# Fitting a helical minibinder to a DUF429 surface

How can one small protein satisfy a surface that mixes exposed aromatic rings, bare backbone groups and charges of both signs? Nonpolar patches need covering, but any polar group buried along the way needs a partner to replace the water it loses. The target posing this problem is a DUF429 domain-containing protein from Roseivirga, and the binder has 65 residues, forming two helices and a short tail.

Target sequence: MVCGIDYGSKMAGTTSVCYIKEGVVKIERSTKKQDADAMILAFCQREQPELIALDAPLSLPGVYSAKDGFQDYFYRVCDKELKAMSPMFLGGLTARAMKLKAMLSEIKIIEAYPVFRAKALELHKFGYRGKTPDIKAILNKLGGVFATAEILSSHDMDALLCLEIGQRFLQKKTQRSGLVEEGVIYY

Starting binder: PTEDELEEFDEDIEELIEVAAEQIRKSGKASPKKIERILRKLREPLEDHRDEYIKHMRRRKKYRR

This is the structural model for those sequences.
């Protein structure tokens, strides 16, 4: 079983966990002043996903390793190729994500980038991350079980895209960016 | 920047240092002196770009990756 996570600030109520149960998309959402990491840990204990596709950096630029050949203090190759925000300027979010992955060492966790997946699917034409997104059109574009999703926020939508990336990862149908020794983003 | 923002910046750096140090230590491939040098390379560039970091921090509260 796969889940997709849009990973937000710890207490902001902006974290969504998206998964499929009994043929229907389910979404769990953090609330303001709720610890989102505790919510994710409880979800993992309850539902025992085999794969998590997480929208957050899971590594630092290679210059912060014992390996030679890295010079960039702010960006990994994957960040530059996909024009993603620096894991260093994400700061505490990056650290939290890396700690979460370490705590869940028995679960496969991949780094996903739903914004770039949305670009590939041209979802901005349907108002993706805009003021008035056409949710039904986006869900229809995704098709299949994804059309069962009840989207209440852009965080839910990004978690759904992470789930879609995770499912394609298991089917060997994702693309990836970056270097295995530094960090890889799937999309 | 506010005093709360400066404190959050410092806390974020320390959290990043903690995860970097743990990864390097687990690799078993770096001496204590090499680890210290690598961690200074983390701290110094971020401190040199504190204003930019804080601008991104403010946007993260409104926006995300």
């Amino acid at each position: 079983m796969v889940c997709g996570i849009d990973y937000g600030s710890k207490m902001a109520g902006t974290t969504s966990v998206c998964y499929i149960k009994e043929g229907v998309v389910k979404i769990e959402r953090s609330t303001k002043k709720q610890d989102a990491d505790a919510m994710i840990l409880a979800f993992c204990q309850r539902e025992q996903p085999e794969l998590i596709a997480l929208d957050a950096p899971l590594s630092l630029p290679g210059v912060y390793s014992a390996k030679d050949g890295f010079q960039d203090y702010f960006y990994r190759v994957c960040d530059k190729e996909l024009k993603a925000m620096s894991p260093m300027f994400l700061g505490g979010l990056t650290a939290r994500a890396m700690k979460l992955k370490a705590m869940l060492s028995e679960i496969k966790i991949i780094e996903a980038y739903p914004v770039f997946r949305a670009k590939a699917l041209e979802l901005h034409k349907f108002g993706y991350r805009g003021k008035t997104p056409d949710i039904k059109a986006i869900l229809n574009k995704l098709g299949g079980v994804f059309a069962t999703a009840e989207i209440l926020s852009s965080h839910d939508m990004d978690a759904l895209l992470c789930l879609e990336i995770g499912q394609r990862f298991l089917q060997k149908k994702t693309q990836r960016s970056g270097l295995v020794e530094e960090g890889v983003i799937y999309y | 920047p506010t005093e709360d923002e400066l404190e959050e910046f410092d806390e974020d750096i320390e959290e990043l240092i903690e995860v970097a140090a743990e990864q390097i230590r687990k690799s078993g491939k770096a001496s204590p002196k090499k680890i210290e040098r690598i961690l200074r390379k983390l701290r110094e560039p971020l401190e040199d770009h504190r204003d930019e970091y804080i601008k991104h921090m403010r946007r993260r509260k409104k926006y995300r990756r």

All structures and binding effects described here are predicted, and none is measured. Each trial mutates the parent sequence, meaning the best binder so far.

## The two helices and the tail

Q: Trial 1 combines D12N in helix 1 with L42V and H56Y in helix 2. What happens?

A: The combination is predicted to be strongly deleterious. Binder Leu42 touches target Tyr64 and Met88, whereas the shorter valine reaches only Tyr64. Asn12 keeps target Gly92 but loses Gly91, and Tyr56 trades target Phe89 for Met85. Thinner nonpolar coverage may be responsible, though no mutation is isolated.

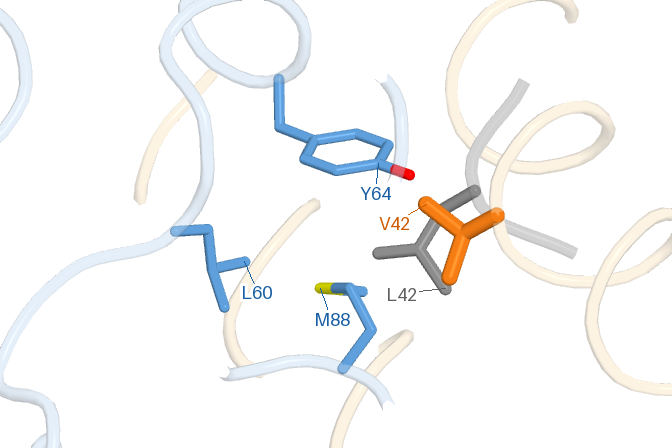
L42V beside target Leu60, Tyr64 and Met88, with the old side chain gray, the new one orange and target residues blue. Each close-up shows one of several predicted models, with close polar atoms joined by dashes; the discussion ignores those that don't recur across predictions.

Q: How does trial 2 fare, with L16F and K34H in the helices and R65Y in the tail?

A: It is far less likely to bind, by the model, which finds no reliable placement for it. In the parent sequence, Leu16 rests on target Gly91 and Thr94, Lys34 hydrogen-bonds to the backbone of target Ala66, and Arg65 forms salt bridges with target Asp55 and Glu111. Tyrosine cannot supply that positive charge, which is one possible cause.

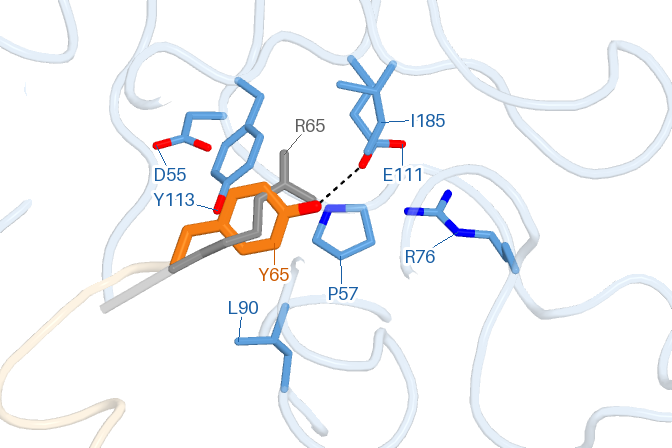
R65Y with target residues including Asp55, Arg76, Glu111 and Tyr113.

Q: What does R60F, late in helix 2, do in trial 3?

A: It is predicted to be strongly deleterious in this parent sequence. Binder Arg60 hydrogen-bonds to the backbone of target Phe89 and lies against Leu90, while phenylalanine finds no lasting contact. The distant salt bridge from binder Glu15 to target Lys99 also disappears, so the cost may reflect a wider shift.

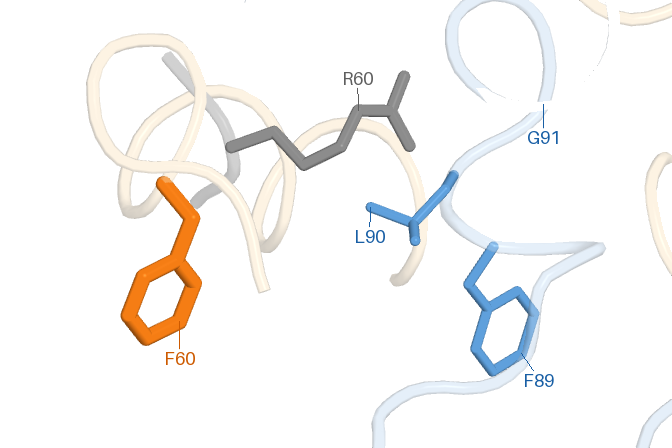
R60F near target Phe89, Leu90 and Gly91.

Q: Trial 4 enlarges a helix 1 side chain with A20V. With what result?

A: By the model, the binder becomes much less likely to bind. Ala20 only grazes target Leu60, and valine makes real contact with it. However, binder Glu15 loses its salt bridge, Lys34 its backbone hydrogen bond, and Tyr53 its contact with target Gly91. The branched side chain may nudge the helices out of position.

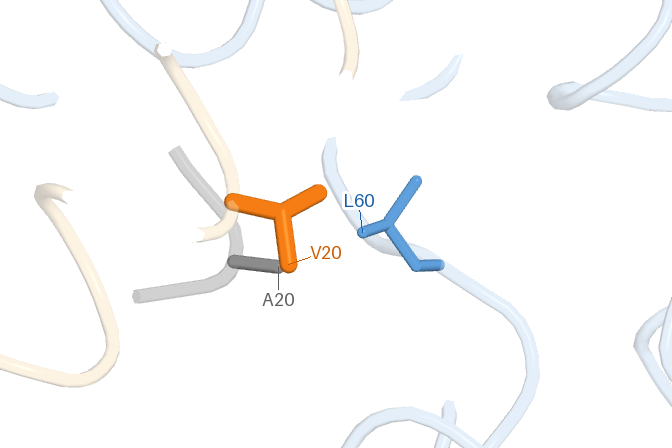
A20V beside target Leu60.

## Helix 2 along the aromatic patch

Q: What follows from H49N in trial 5?

A: The mutation is predicted to be beneficial and enters the parent sequence. His49 touches target Phe74 and Phe89, while the smaller asparagine here touches only Phe89. In helix 1, binder Gln23 gains a hydrogen bond to the backbone of target Pro61, and Ile24 meets target Tyr64 and Ser65. Less bulk may let the whole binder settle better.

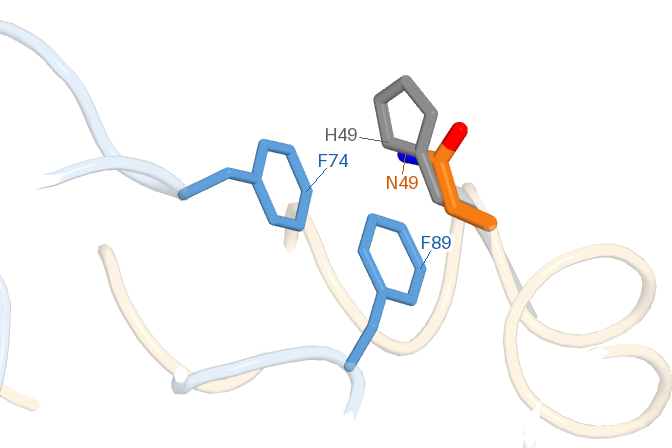
H49N with target Phe74 and Phe89.

Q: Trial 6 brings P45V and E52Q to helix 2 and Y63R to the tail. Where does that lead?

A: This binder is more likely to bind, by the model, and all three mutations are carried forward. Val45 touches target Tyr73 and Phe74 as proline did, Gln52 stays on target Phe89, and neither residue at binder position 63 has a stable partner. These contacts do not explain the gain. Replacing proline restores a backbone NH and could regularize the helix, but that is untested alone.

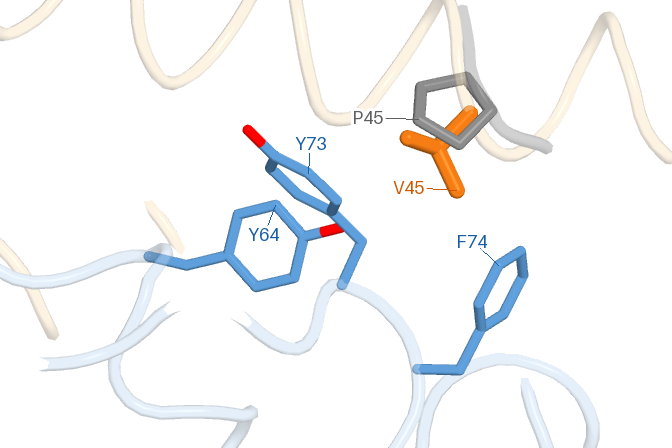
P45V beside target Tyr64, Tyr73 and Phe74.

## The C-terminal end of helix 2

Q: What does R60F do in trial 7, on the updated parent sequence?

A: Here it is predicted to be neutral and is not kept. Binder Arg60 now both touches target Leu90 and hydrogen-bonds to its backbone, and phenylalanine again has no lasting partner. Unlike in trial 3, the other contacts hold, suggesting that the cost of losing this arginine depends on the rest of the binder.

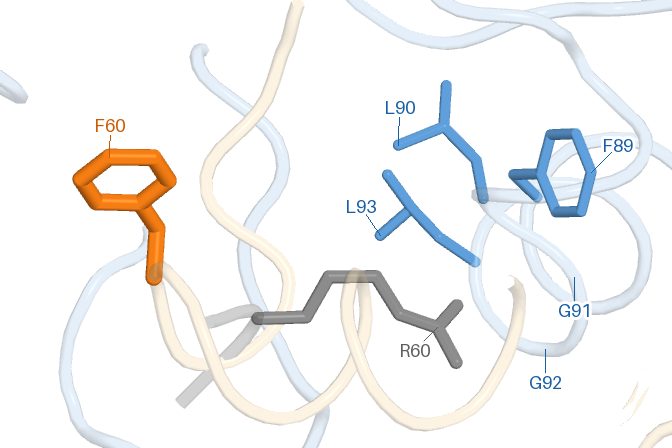
R60F near target Phe89, Leu90 and Leu93.

Q: And when trial 8 joins R60F with H56S and M57Q?

A: The predicted effect is neutral, so the parent sequence stands. Ser56 keeps histidine's contact with target Phe89. Gln57 hydrogen-bonds to the backbone of target Phe89 and Leu90, where methionine had no steady partner, and Phe60 settles against target Met85, Leu90 and Leu93. These gains may be offset by binder Gln23 letting go of target Leu60.

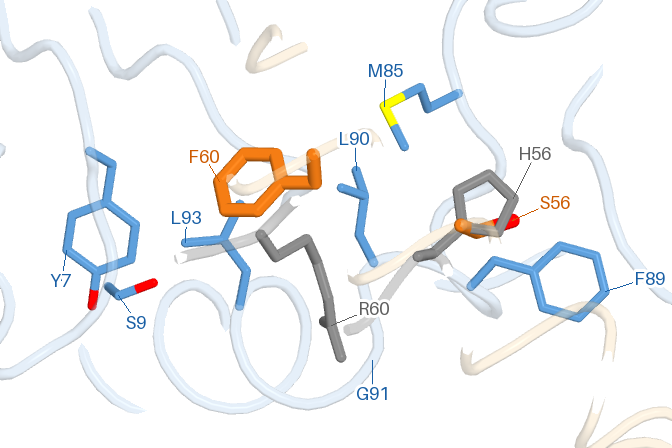
R60F and H56S among target residues including Met85, Phe89, Leu90 and Leu93.

## Helix 1 and the turn into helix 2

Q: How do Q23K and S27P in helix 1, with R63F in the tail, perform in trial 9?

A: They are predicted to be deleterious together and are dropped. Binder Gln23 hydrogen-bonds to the backbone of target Leu60, Pro61 and Tyr64, and Ser27 bonds to target Ala66 and Lys67. Lysine and proline preserve none of this, and binder position 63 remains without a steady partner. Losing the hydrogen bonds is the likeliest cause, as proline cannot donate one and lysine lacks glutamine's amide.

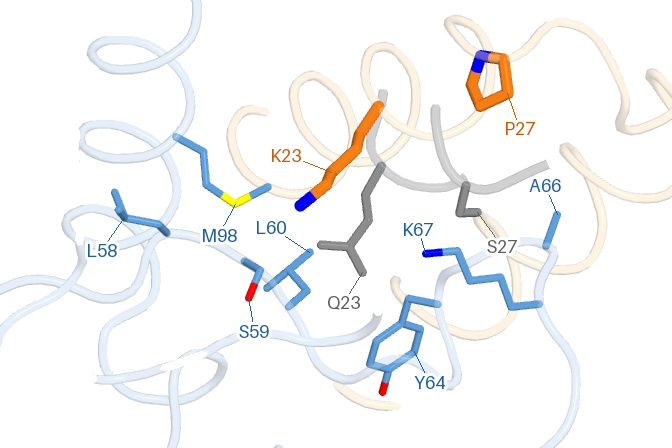
Q23K and S27P near target Leu60, Tyr64, Ala66 and Lys67.

Q: What comes of E15D and L16F in helix 1, plus Y53R in helix 2, in trial 10?

A: The model makes this binder less likely to bind. Asp15 retains the salt bridge to target Lys99. Phe16 leaves leucine's partner, target Gly91, for Leu60, Met88 and Thr94. Arg53 also loses Gly91, although it keeps target Phe89 and bonds to the Met88 backbone. Binder Leu42 loses Met88, perhaps because the new side chains crowd that spot.

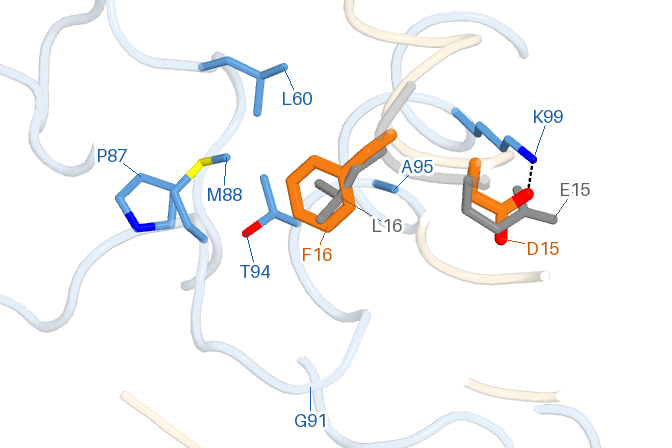
L16F and E15D with target residues including Leu60, Met88, Thr94 and Lys99.

Q: Trial 11 tries E18L in helix 1 with K34R and R60Q in helix 2. What is the effect?

A: The set is predicted to be neutral and is not adopted. Leu18 gives up glutamate's salt bridge to target Lys99, which may be tolerable because binder Glu15 also pairs with it. Arg34 preserves lysine's bonds to target Ala66 and Asp68. Gln60 touches target Leu90 without arginine's hydrogen bond.

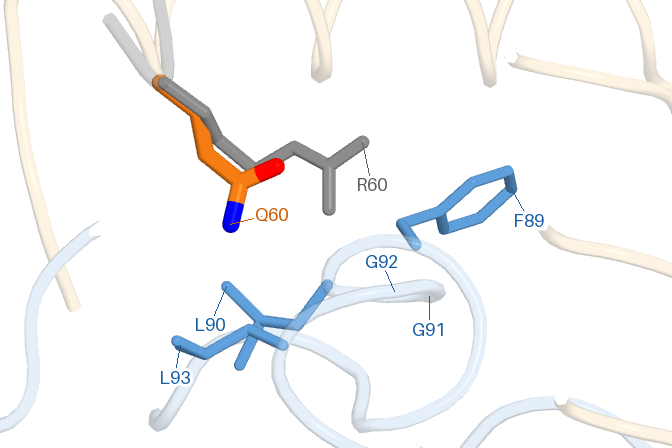
R60Q near target Phe89, Leu90 and Leu93.

Q: What about A30L, in the loop between the helices, in trial 12?

A: The binder is about as likely to bind as before, by the model, so alanine stays. Leucine rests on target Ala66, which alanine only brushes, but binder Lys34 loses its hydrogen bond there and Ser27 loses target Ser65. The gain and losses may cancel.

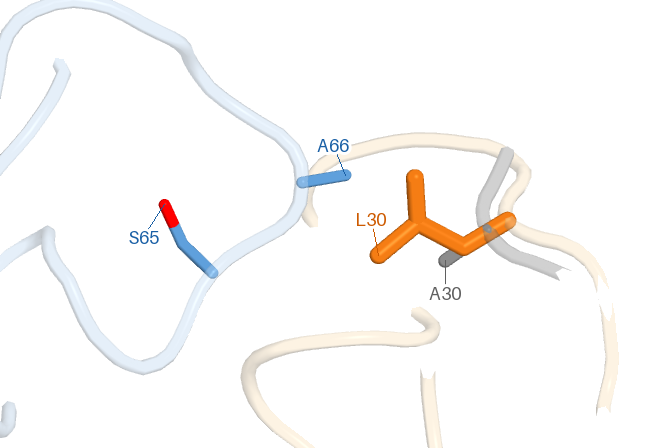
A30L beside target Ser65 and Ala66.

## The C-terminal tail

Q: What happens when trial 13 removes a side chain with R64G?

A: The change is predicted to be neutral and is not retained. Binder Arg64 forms a salt bridge with target Asp158, hydrogen-bonds to Ser154 and touches His155, all of which glycine forfeits. Arginine also sits close to target Arg129, so repulsion and the cost of shedding water may offset its favorable contacts.

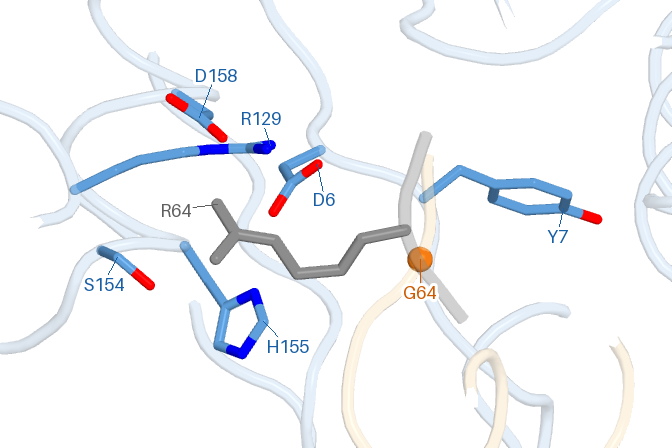
R64G with target residues including Arg129, Ser154, His155 and Asp158.

Q: How does trial 14 turn out, combining R60F, R63H and R64G?

A: The prediction is again neutral, leaving the parent sequence in place. Phe60 touches target Gly8, Leu90 and Leu93, the backbone of His63 bonds to target Arg129, and Gly64 makes almost no contact. Binder Gln23 loses bonds to target Pro61 and Tyr64. As a group, these three arginines appear replaceable.

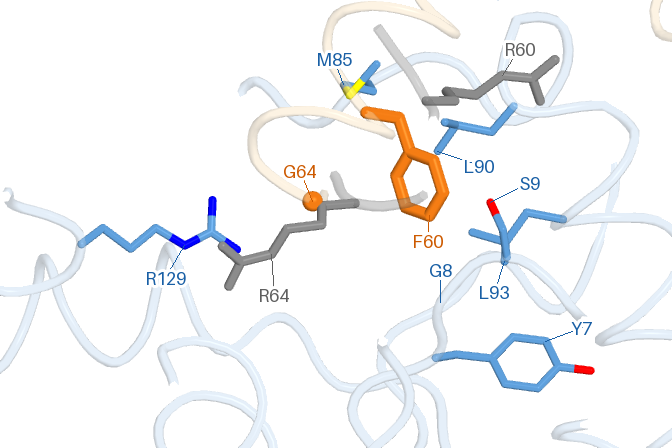
R60F and R64G near target Gly8, Leu90, Leu93 and Arg129.

Q: What does trial 15 yield, with K41N and R60I in helix 2 and R65L in the tail?

A: It is predicted to be strongly deleterious. Asn41 largely withdraws from lysine's partner, target Tyr73, and Ile60 touches target Met85 and Leu90 without a hydrogen bond. Leu65 abandons the salt bridges to target Asp55 and Glu111 and only skims Ser153 and Ser154. Both trials replacing Arg65 fare very poorly, which implicates its charge, although neither changes it alone.

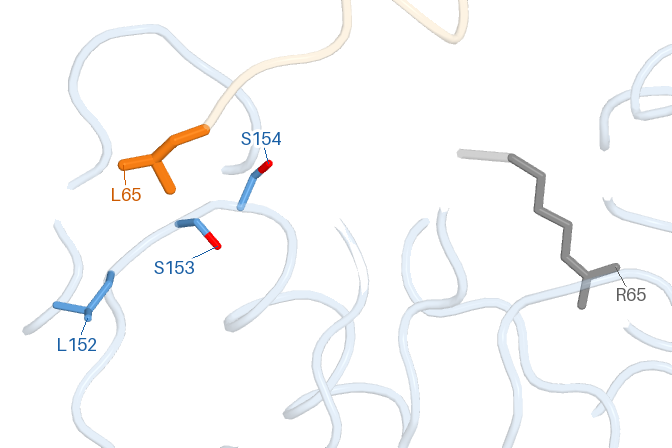
R65L near target Leu152, Ser153 and Ser154, with the old binder laid onto the new pose.

## The whole interface

The best design comes from trial 6 and carries P45V, H49N, E52Q and Y63R. It is more likely to bind than the starting binder, by the model, and its interface is predicted with confidence.

Final binder: PTEDELEEFDEDIEELIEVAAEQIRKSGKASPKKIERILRKLREVLEDNRDQYIKHMRRRKKRRR

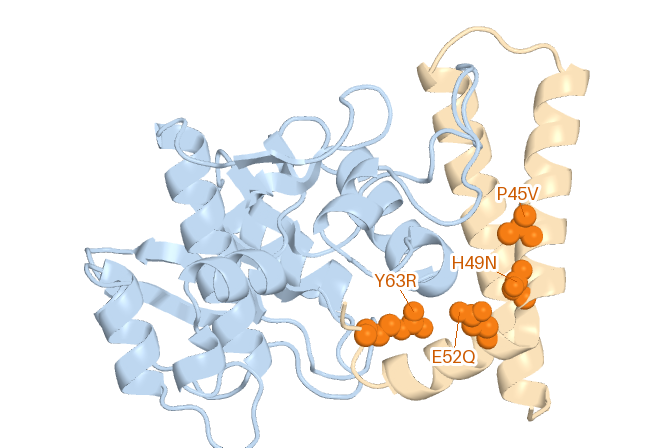
The final complex, with the target pale blue, the binder pale orange and side chains that differ from the start shown as orange spheres.

The predictions favor nonpolar coverage of target Tyr64, Tyr73, Phe74, Met88 and Phe89 by binder Ile38, Leu42, Val45 and Tyr53, with a compact asparagine at position 49. In helix 1, they favor Leu16 and Val19 against the target's nonpolar face, a small residue at 20, an acid at 15 facing target Lys99, and hydrogen-bonding side chains at 23 and 27. Lysine or arginine at binder position 34 suits target Asp68, and arginine at 65 appears to suit target Asp55 and Glu111. Binder positions 30, 60, 63 and 64 look tolerant in the improved design.

The predictions argue against extra bulk at binder position 20. Less certainly, because the mutations come in groups, they also disfavor phenylalanine at 16, a shorter side chain at 42, loss of the hydrogen bonds at 23 and 27, and an uncharged residue at 65.